# Substitutions in a minibinder against ThiS

The target is thiamine biosynthesis protein ThiS from the Bacteroidota/Chlorobiota group.

Target sequence: MTMQITLNNRTELIDFEVLSLNQLIAYKNFTFKFLVTKVNHQLVKKDERDQVLVKDGDHVEVLHLISGG

Starting binder sequence: SAFMKVVRLARNLLQKLEKGDMSPKEAENQKKQFLRQIEQLYKQEGAEQLSKDQKLMADEIIDQMKDLVDEYVKKRQ

All structures and outcomes here were computed with a structure prediction model, not measured, and real binding may differ.

## Round 1: D53Y

The substitution D53Y, in the binder's third helix, gave a poorer predicted binder than the starting design, which remained the working design. The aspartate had formed a salt bridge with target K38, whereas the tyrosine variant could not be placed with confidence. Losing the charge, adding a bulky ring, or both may have been responsible.

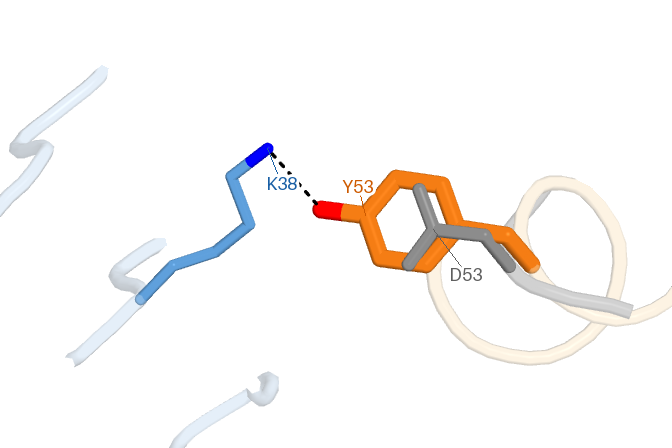
D53Y beside target K38, with the old side chain in gray, the new one in orange and the target in blue. These views use one predicted model apiece and draw its polar contacts as dashes; a bond that most other predictions lack is treated as absent in the text.

## Round 2: L14F

With L14F, in the first helix, the modelled interface improved, and this became the working design. Leucine had only grazed target F34 and L65, but phenylalanine packed against F34 and I66. Binder A10 also gained contact with target F34, and binder R11 a hydrogen bond to the backbone of target L65. The larger ring probably filled hydrophobic space that leucine had left open.

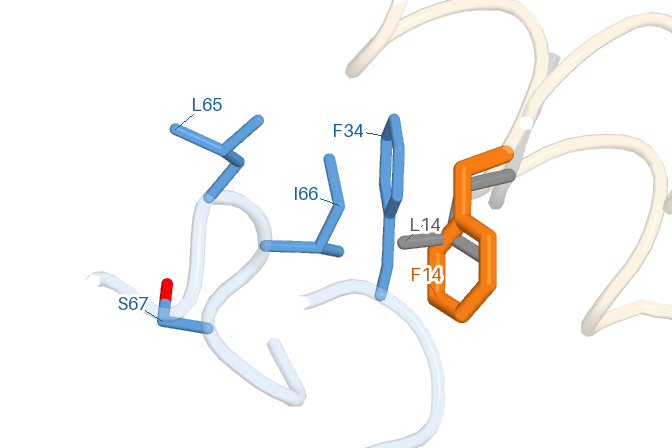
L14F with target F34, L65, I66 and S67.

## Round 3: E60Y

E60Y, in the third helix, made the modelled interaction much weaker and was dropped. Glutamate had rested against target L43 and K45 and hydrogen-bonded to the backbone of K46. With tyrosine, no reliable pose emerged. A rigid ring was probably a poor stand-in for a carboxylate accepting a backbone hydrogen bond among lysines.

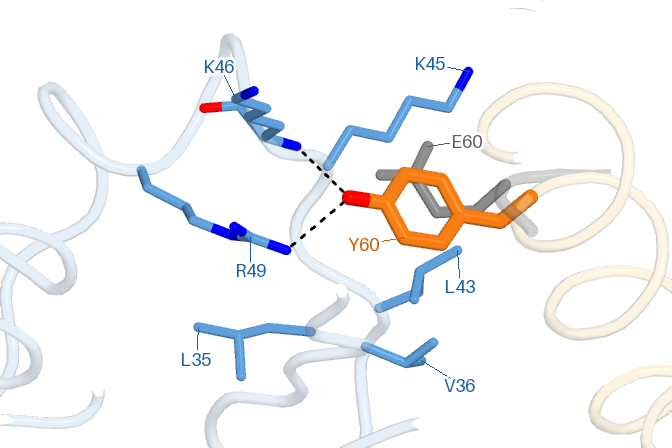
E60Y with target L43, K45, K46 and nearby residues.

## Round 4: D53S and M57I

Together, D53S and M57I left the score essentially level, so neither was kept. Serine gave up the salt bridge to target K38 and made no lasting contact. Methionine had packed on target V36 and L43, while isoleucine only brushed these and K38. The salt bridge therefore seemed dispensable, at least in this pairing, which hinted that bulk had been the trouble with D53Y.

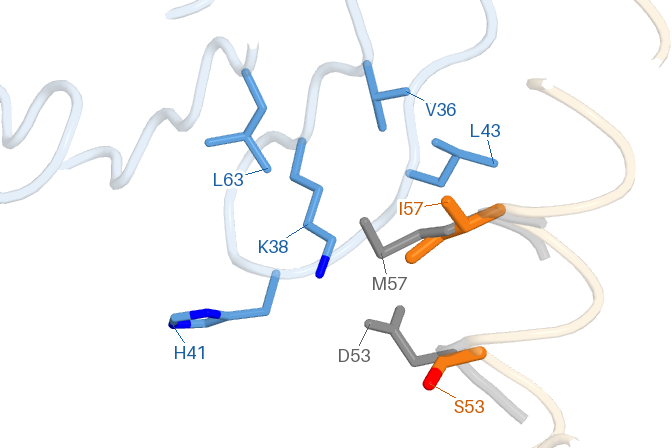
D53S and M57I near target V36, K38 and L43.

## Round 5: Q64D

The modelled interface deteriorated sharply with Q64D, which was discarded. This third-helix glutamine had lain against target F34 and hydrogen-bonded to the backbone of L35; the aspartate variant had no dependable placement. Aspartate is shorter and lacks the amide's hydrogen-bond donor, and it may also have brought a charge too close to the aromatic ring.

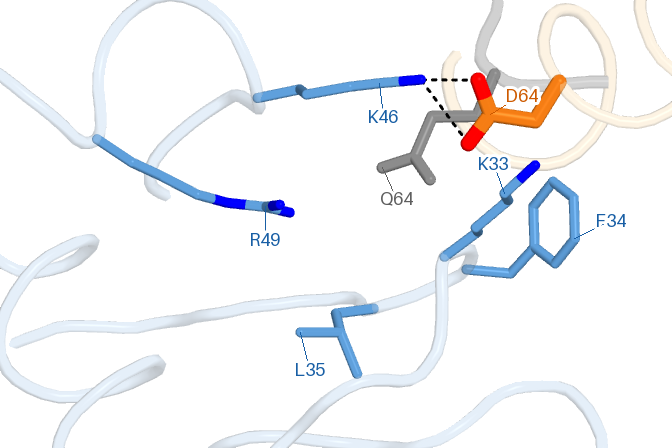
Q64D with target F34, L35 and their neighbors.

## Round 6: E60S

E60S was far inferior by the score, and the glutamate stayed. Its contacts with target L43, K45 and the K46 backbone again gave way to an uncertain pose. Since both a large and a small replacement fared badly, the position probably depended on glutamate's particular reach and charge.

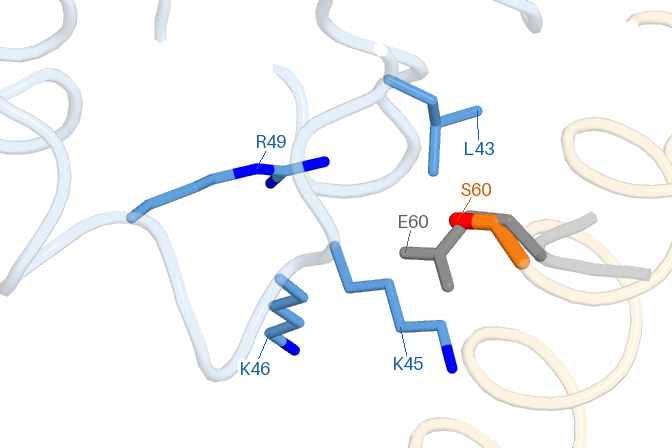
E60S with target L43, K45, K46 and R49.

## Round 7: L56V and L68F

The third-helix pair L56V and L68F weakened the modelled interaction and was not adopted. Valine at 56 packed on target L43, which leucine had scarcely reached. At 68, leucine had packed on target F34, but phenylalanine found no stable contact. That loss was a plausible cause, although the two effects could not be separated.

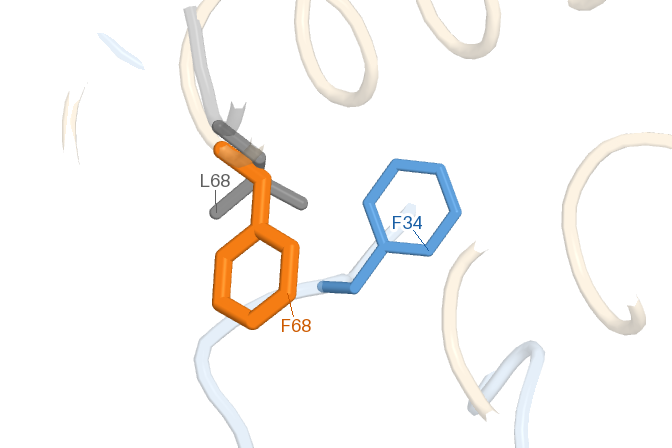
L68F near target F34.

## Round 8: Q15R and M65I

Combining Q15R and M65I produced a better predicted binder, and both entered the working design. In the first helix, glutamine 15 had made no persistent contact, and arginine lightly touched target I66 and G68. In the third, isoleucine 65 packed on target F34 as methionine had, while binder L68 lost its contact with that ring. These modest shifts neither explained the gain nor showed which substitution supplied it.

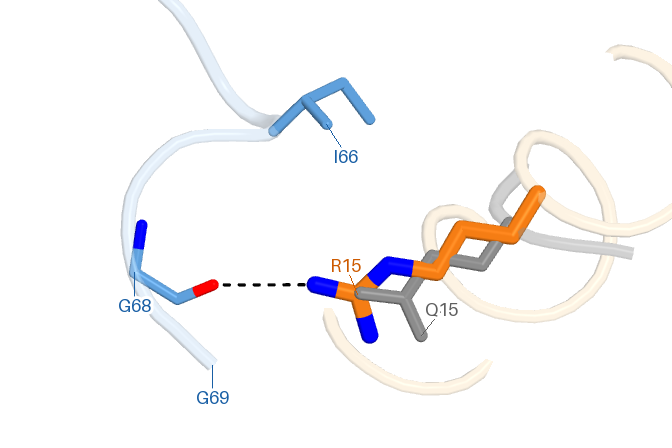
Q15R near target I66, G68 and G69.

## Round 9: L68M

The modelled interaction grew stronger with L68M, which was carried forward. Leucine no longer held a steady contact here, and methionine restored packing against target F34. Binder K75 also ceased to sit close to target K33, a like charge. A flexible, unbranched hydrophobic chain may have reached the ring more easily than leucine or phenylalanine could.

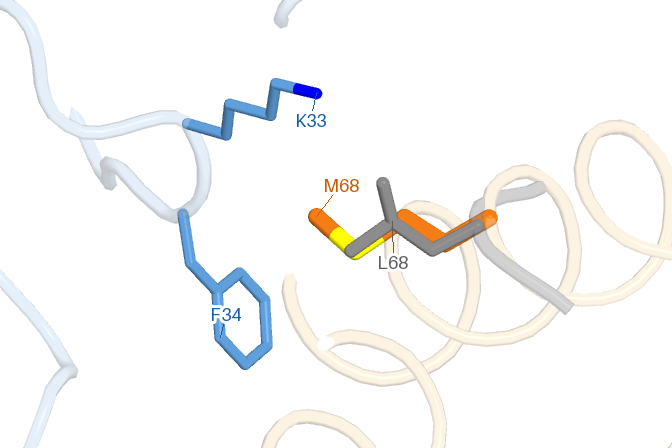
L68M with target K33 and F34.

## Round 10: I65L

I65L made no appreciable difference to the score, so the binder kept isoleucine. Both side chains packed on target F34, as the original methionine had. The position apparently accepted several aliphatic shapes.

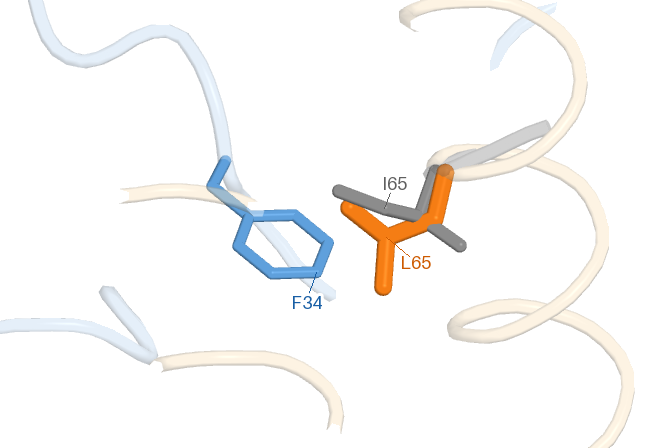
I65L beside target F34.

## Round 11: A10N

A10N, in the first helix, gave a much poorer predicted binder and was set aside. Alanine had packed on target F34, but asparagine made no consistent contact. Binder R11 lost its packing and hydrogen bond with target L65, and binder M57 lost contact with target K38, although binder M68 gained one with target K33. A larger, polar group probably could not fit where the methyl had sat, disturbing the surrounding interface.

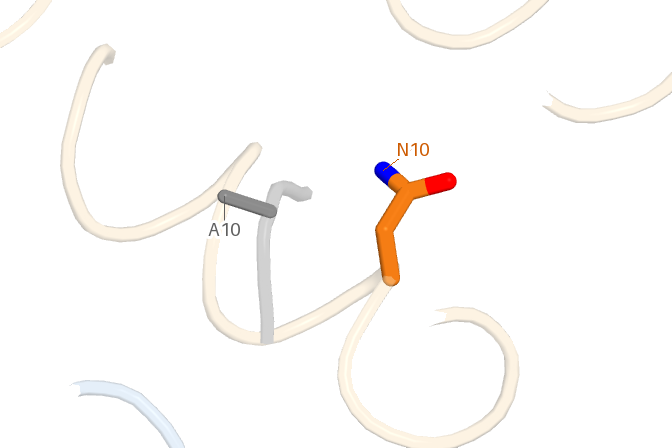
A10N, with the old binder overlaid on the new pose and no target residue near enough to draw.

## Round 12: F14M

Under F14M the modelled interface deteriorated markedly, and phenylalanine was retained. Both residues packed on target F34 and I66, so the contact partners did not account for the drop. Together with the earlier result for leucine, it suggested that a broad, rigid ring suited this site better than an aliphatic chain.

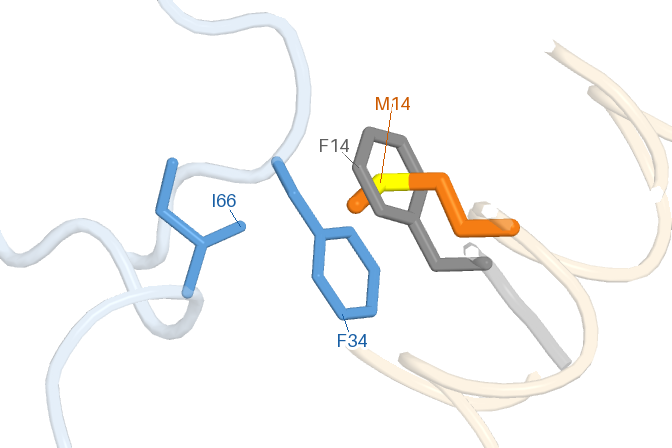
F14M with target F34 and I66.

## Round 13: I61R

I61R, in the third helix, was greatly inferior by the score and was rejected. Isoleucine had packed on target F34, V36 and L65. Arginine kept only L65 of these, adding hydrogen bonds to the backbones of target L65 and S67, and the pose shifted. Binder A10 left target F34, and binder R11 moved its hydrogen bond from target L65 to I66. The new bonds probably could not repay the cost of putting a charge into a hydrophobic patch.

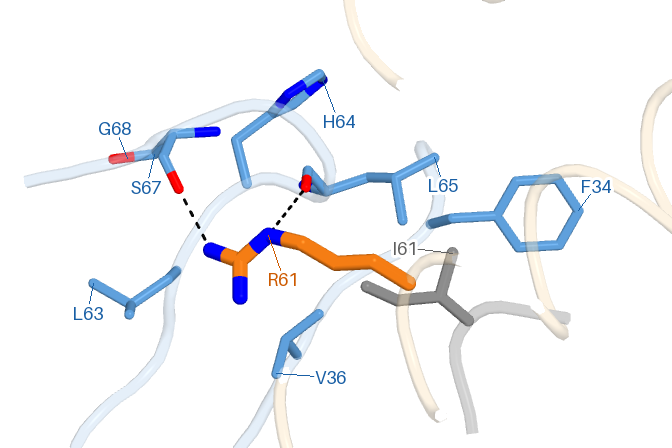
I61R with target F34, V36, L65, S67 and nearby residues.

## Round 14: R11Q

The first-helix substitution R11Q improved the modelled interface and joined the working design. Arginine had hydrogen-bonded to the backbone of target L65 and packed on L65 and I66. Glutamine instead bonded to the I66 backbone and lay against S67, while binder F14 lost contact with target I66. The shorter, neutral amide may have matched this stretch of backbone better, though the contacts alone did not make the advantage obvious.

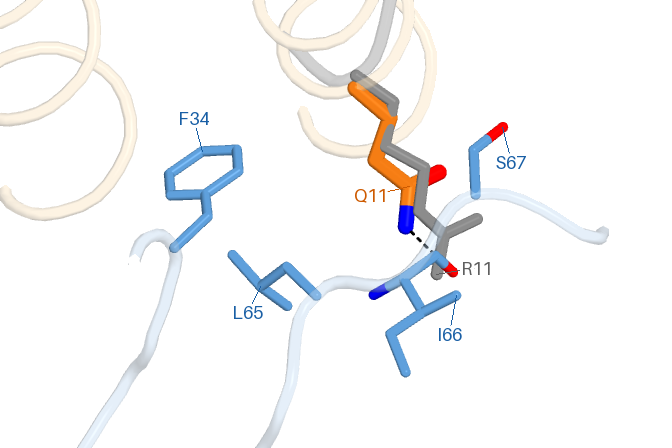
R11Q with target F34, L65, I66 and S67.

## Round 15: M68Q

With M68Q the modelled interaction became weaker, so methionine stayed. It had packed on target F34, whereas glutamine only skimmed K33 and F34. Binder Q11 gained packing on target I66, but this did not compensate. Because glutamine is similar in length to methionine, the result pointed to a need for a nonpolar tip.

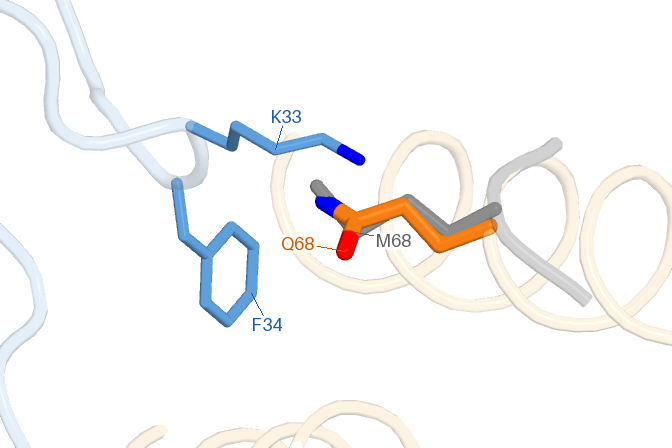
M68Q with target K33 and F34.

## Round 16: R15H

R15H scored about the same as the working design and was not taken up. By this stage arginine was hydrogen-bonding to target S67, and histidine traded that bond for packing on G69, the target's last residue. Neither contact appeared to offer an advantage over the other.

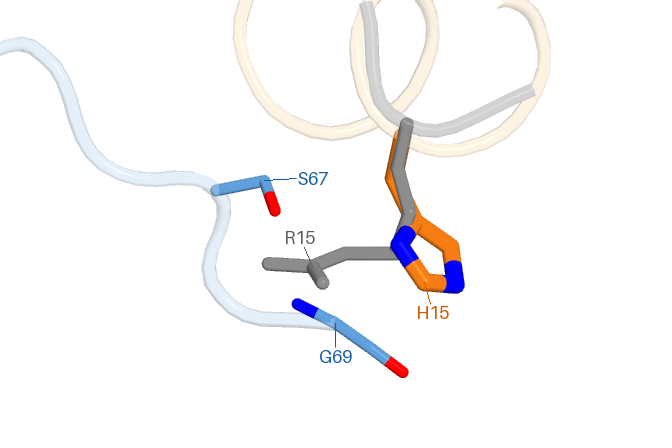
R15H with target S67 and G69.

## Round 17: F14M

F14M, now made alongside Q11, yielded a far poorer predicted binder and was discarded. Phenylalanine had been packing on target F32, K33 and F34, while methionine contacted F34 and I66. Binder I61 also lost target F34, and binder Q64 lost its packing on target K46. The ring thus seemed to support contacts made by the third helix as well as its own.

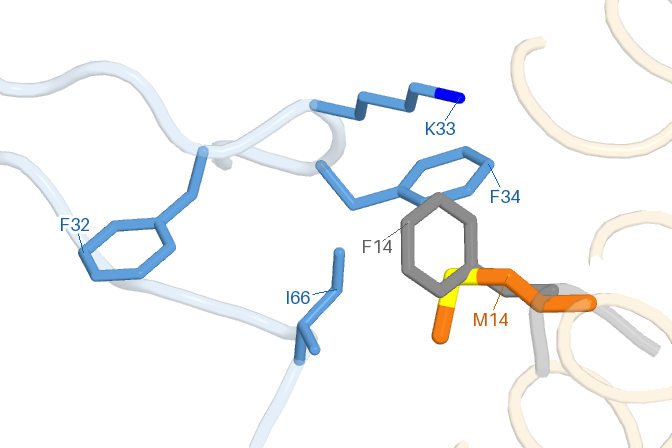
F14M with target F32, K33, F34 and I66.

## Round 18: R15S

The score hardly moved with R15S, and arginine remained. Serine lost the hydrogen bond to target S67 and formed no regular contact in its place. With arginine, histidine and serine performing alike, position 15 appeared to contribute little at this stage.

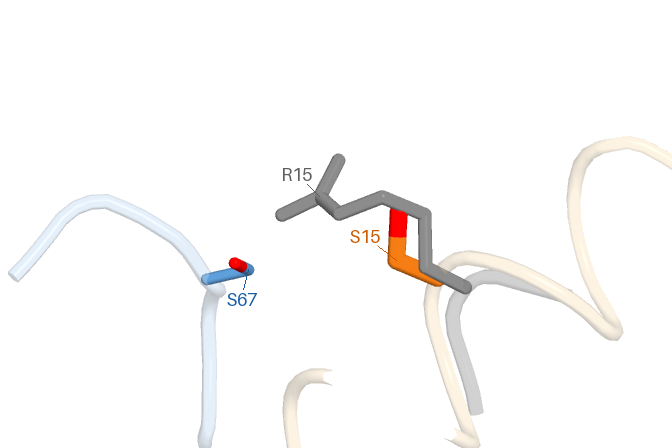
R15S near target S67.

## Round 19: L56S

L56S left the modelled interaction practically unchanged and was not kept. Leucine and serine each made only glancing contact with target L43. Indifference to such a change in size and polarity suggested a position at the rim of the interface.

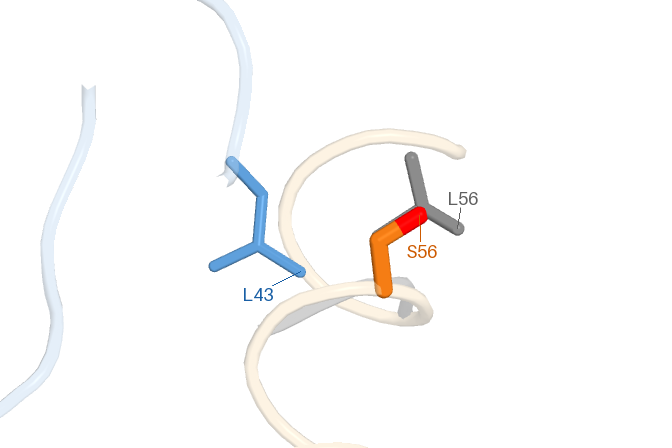
L56S near target L43.

## The final design

The best design was the one reached in round 14, carrying R11Q, L14F, Q15R, M65I and L68M. It was far superior to the start by the score, and its interface was predicted with confidence.

Final binder sequence: SAFMKVVRLAQNLFRKLEKGDMSPKEAENQKKQFLRQIEQLYKQEGAEQLSKDQKLMADEIIDQIKDMVDEYVKKRQ

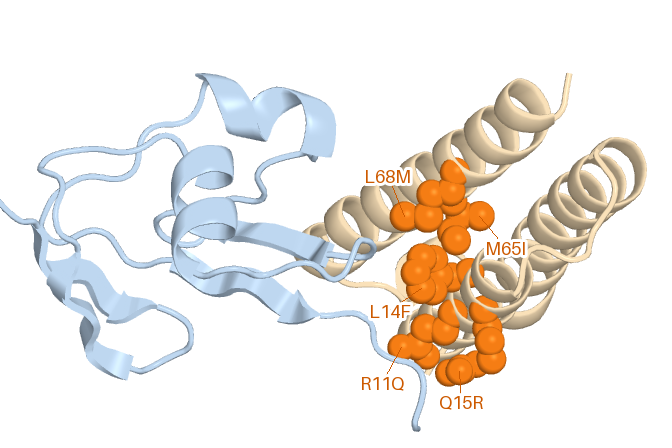
The final complex, with the target in pale blue, the binder in pale orange and the side chains that differ from the start as orange spheres.

## What the predictions favor against ThiS

The predictions favored enclosing target F34 with nonpolar side chains from both helices. On the binder, that meant a small residue at 10, an aromatic ring at 14, isoleucine at 61 (also reaching target V36 and L65), isoleucine or leucine at 65, and methionine at 68.

Around this core, they favored binder side chains that hydrogen-bond to the target's backbone: Q11 to I66, E60 to K46 and Q64 to L35. Binder positions 15 and 56 were tolerant, and the salt bridge from binder D53 to target K38 could be given up without evident cost when M57I accompanied the change.

The changes to avoid in the binder were polar or charged residues at 10, 61 and 68, loss of the ring at 14, replacement of E60, aspartate at 64 and tyrosine at 53.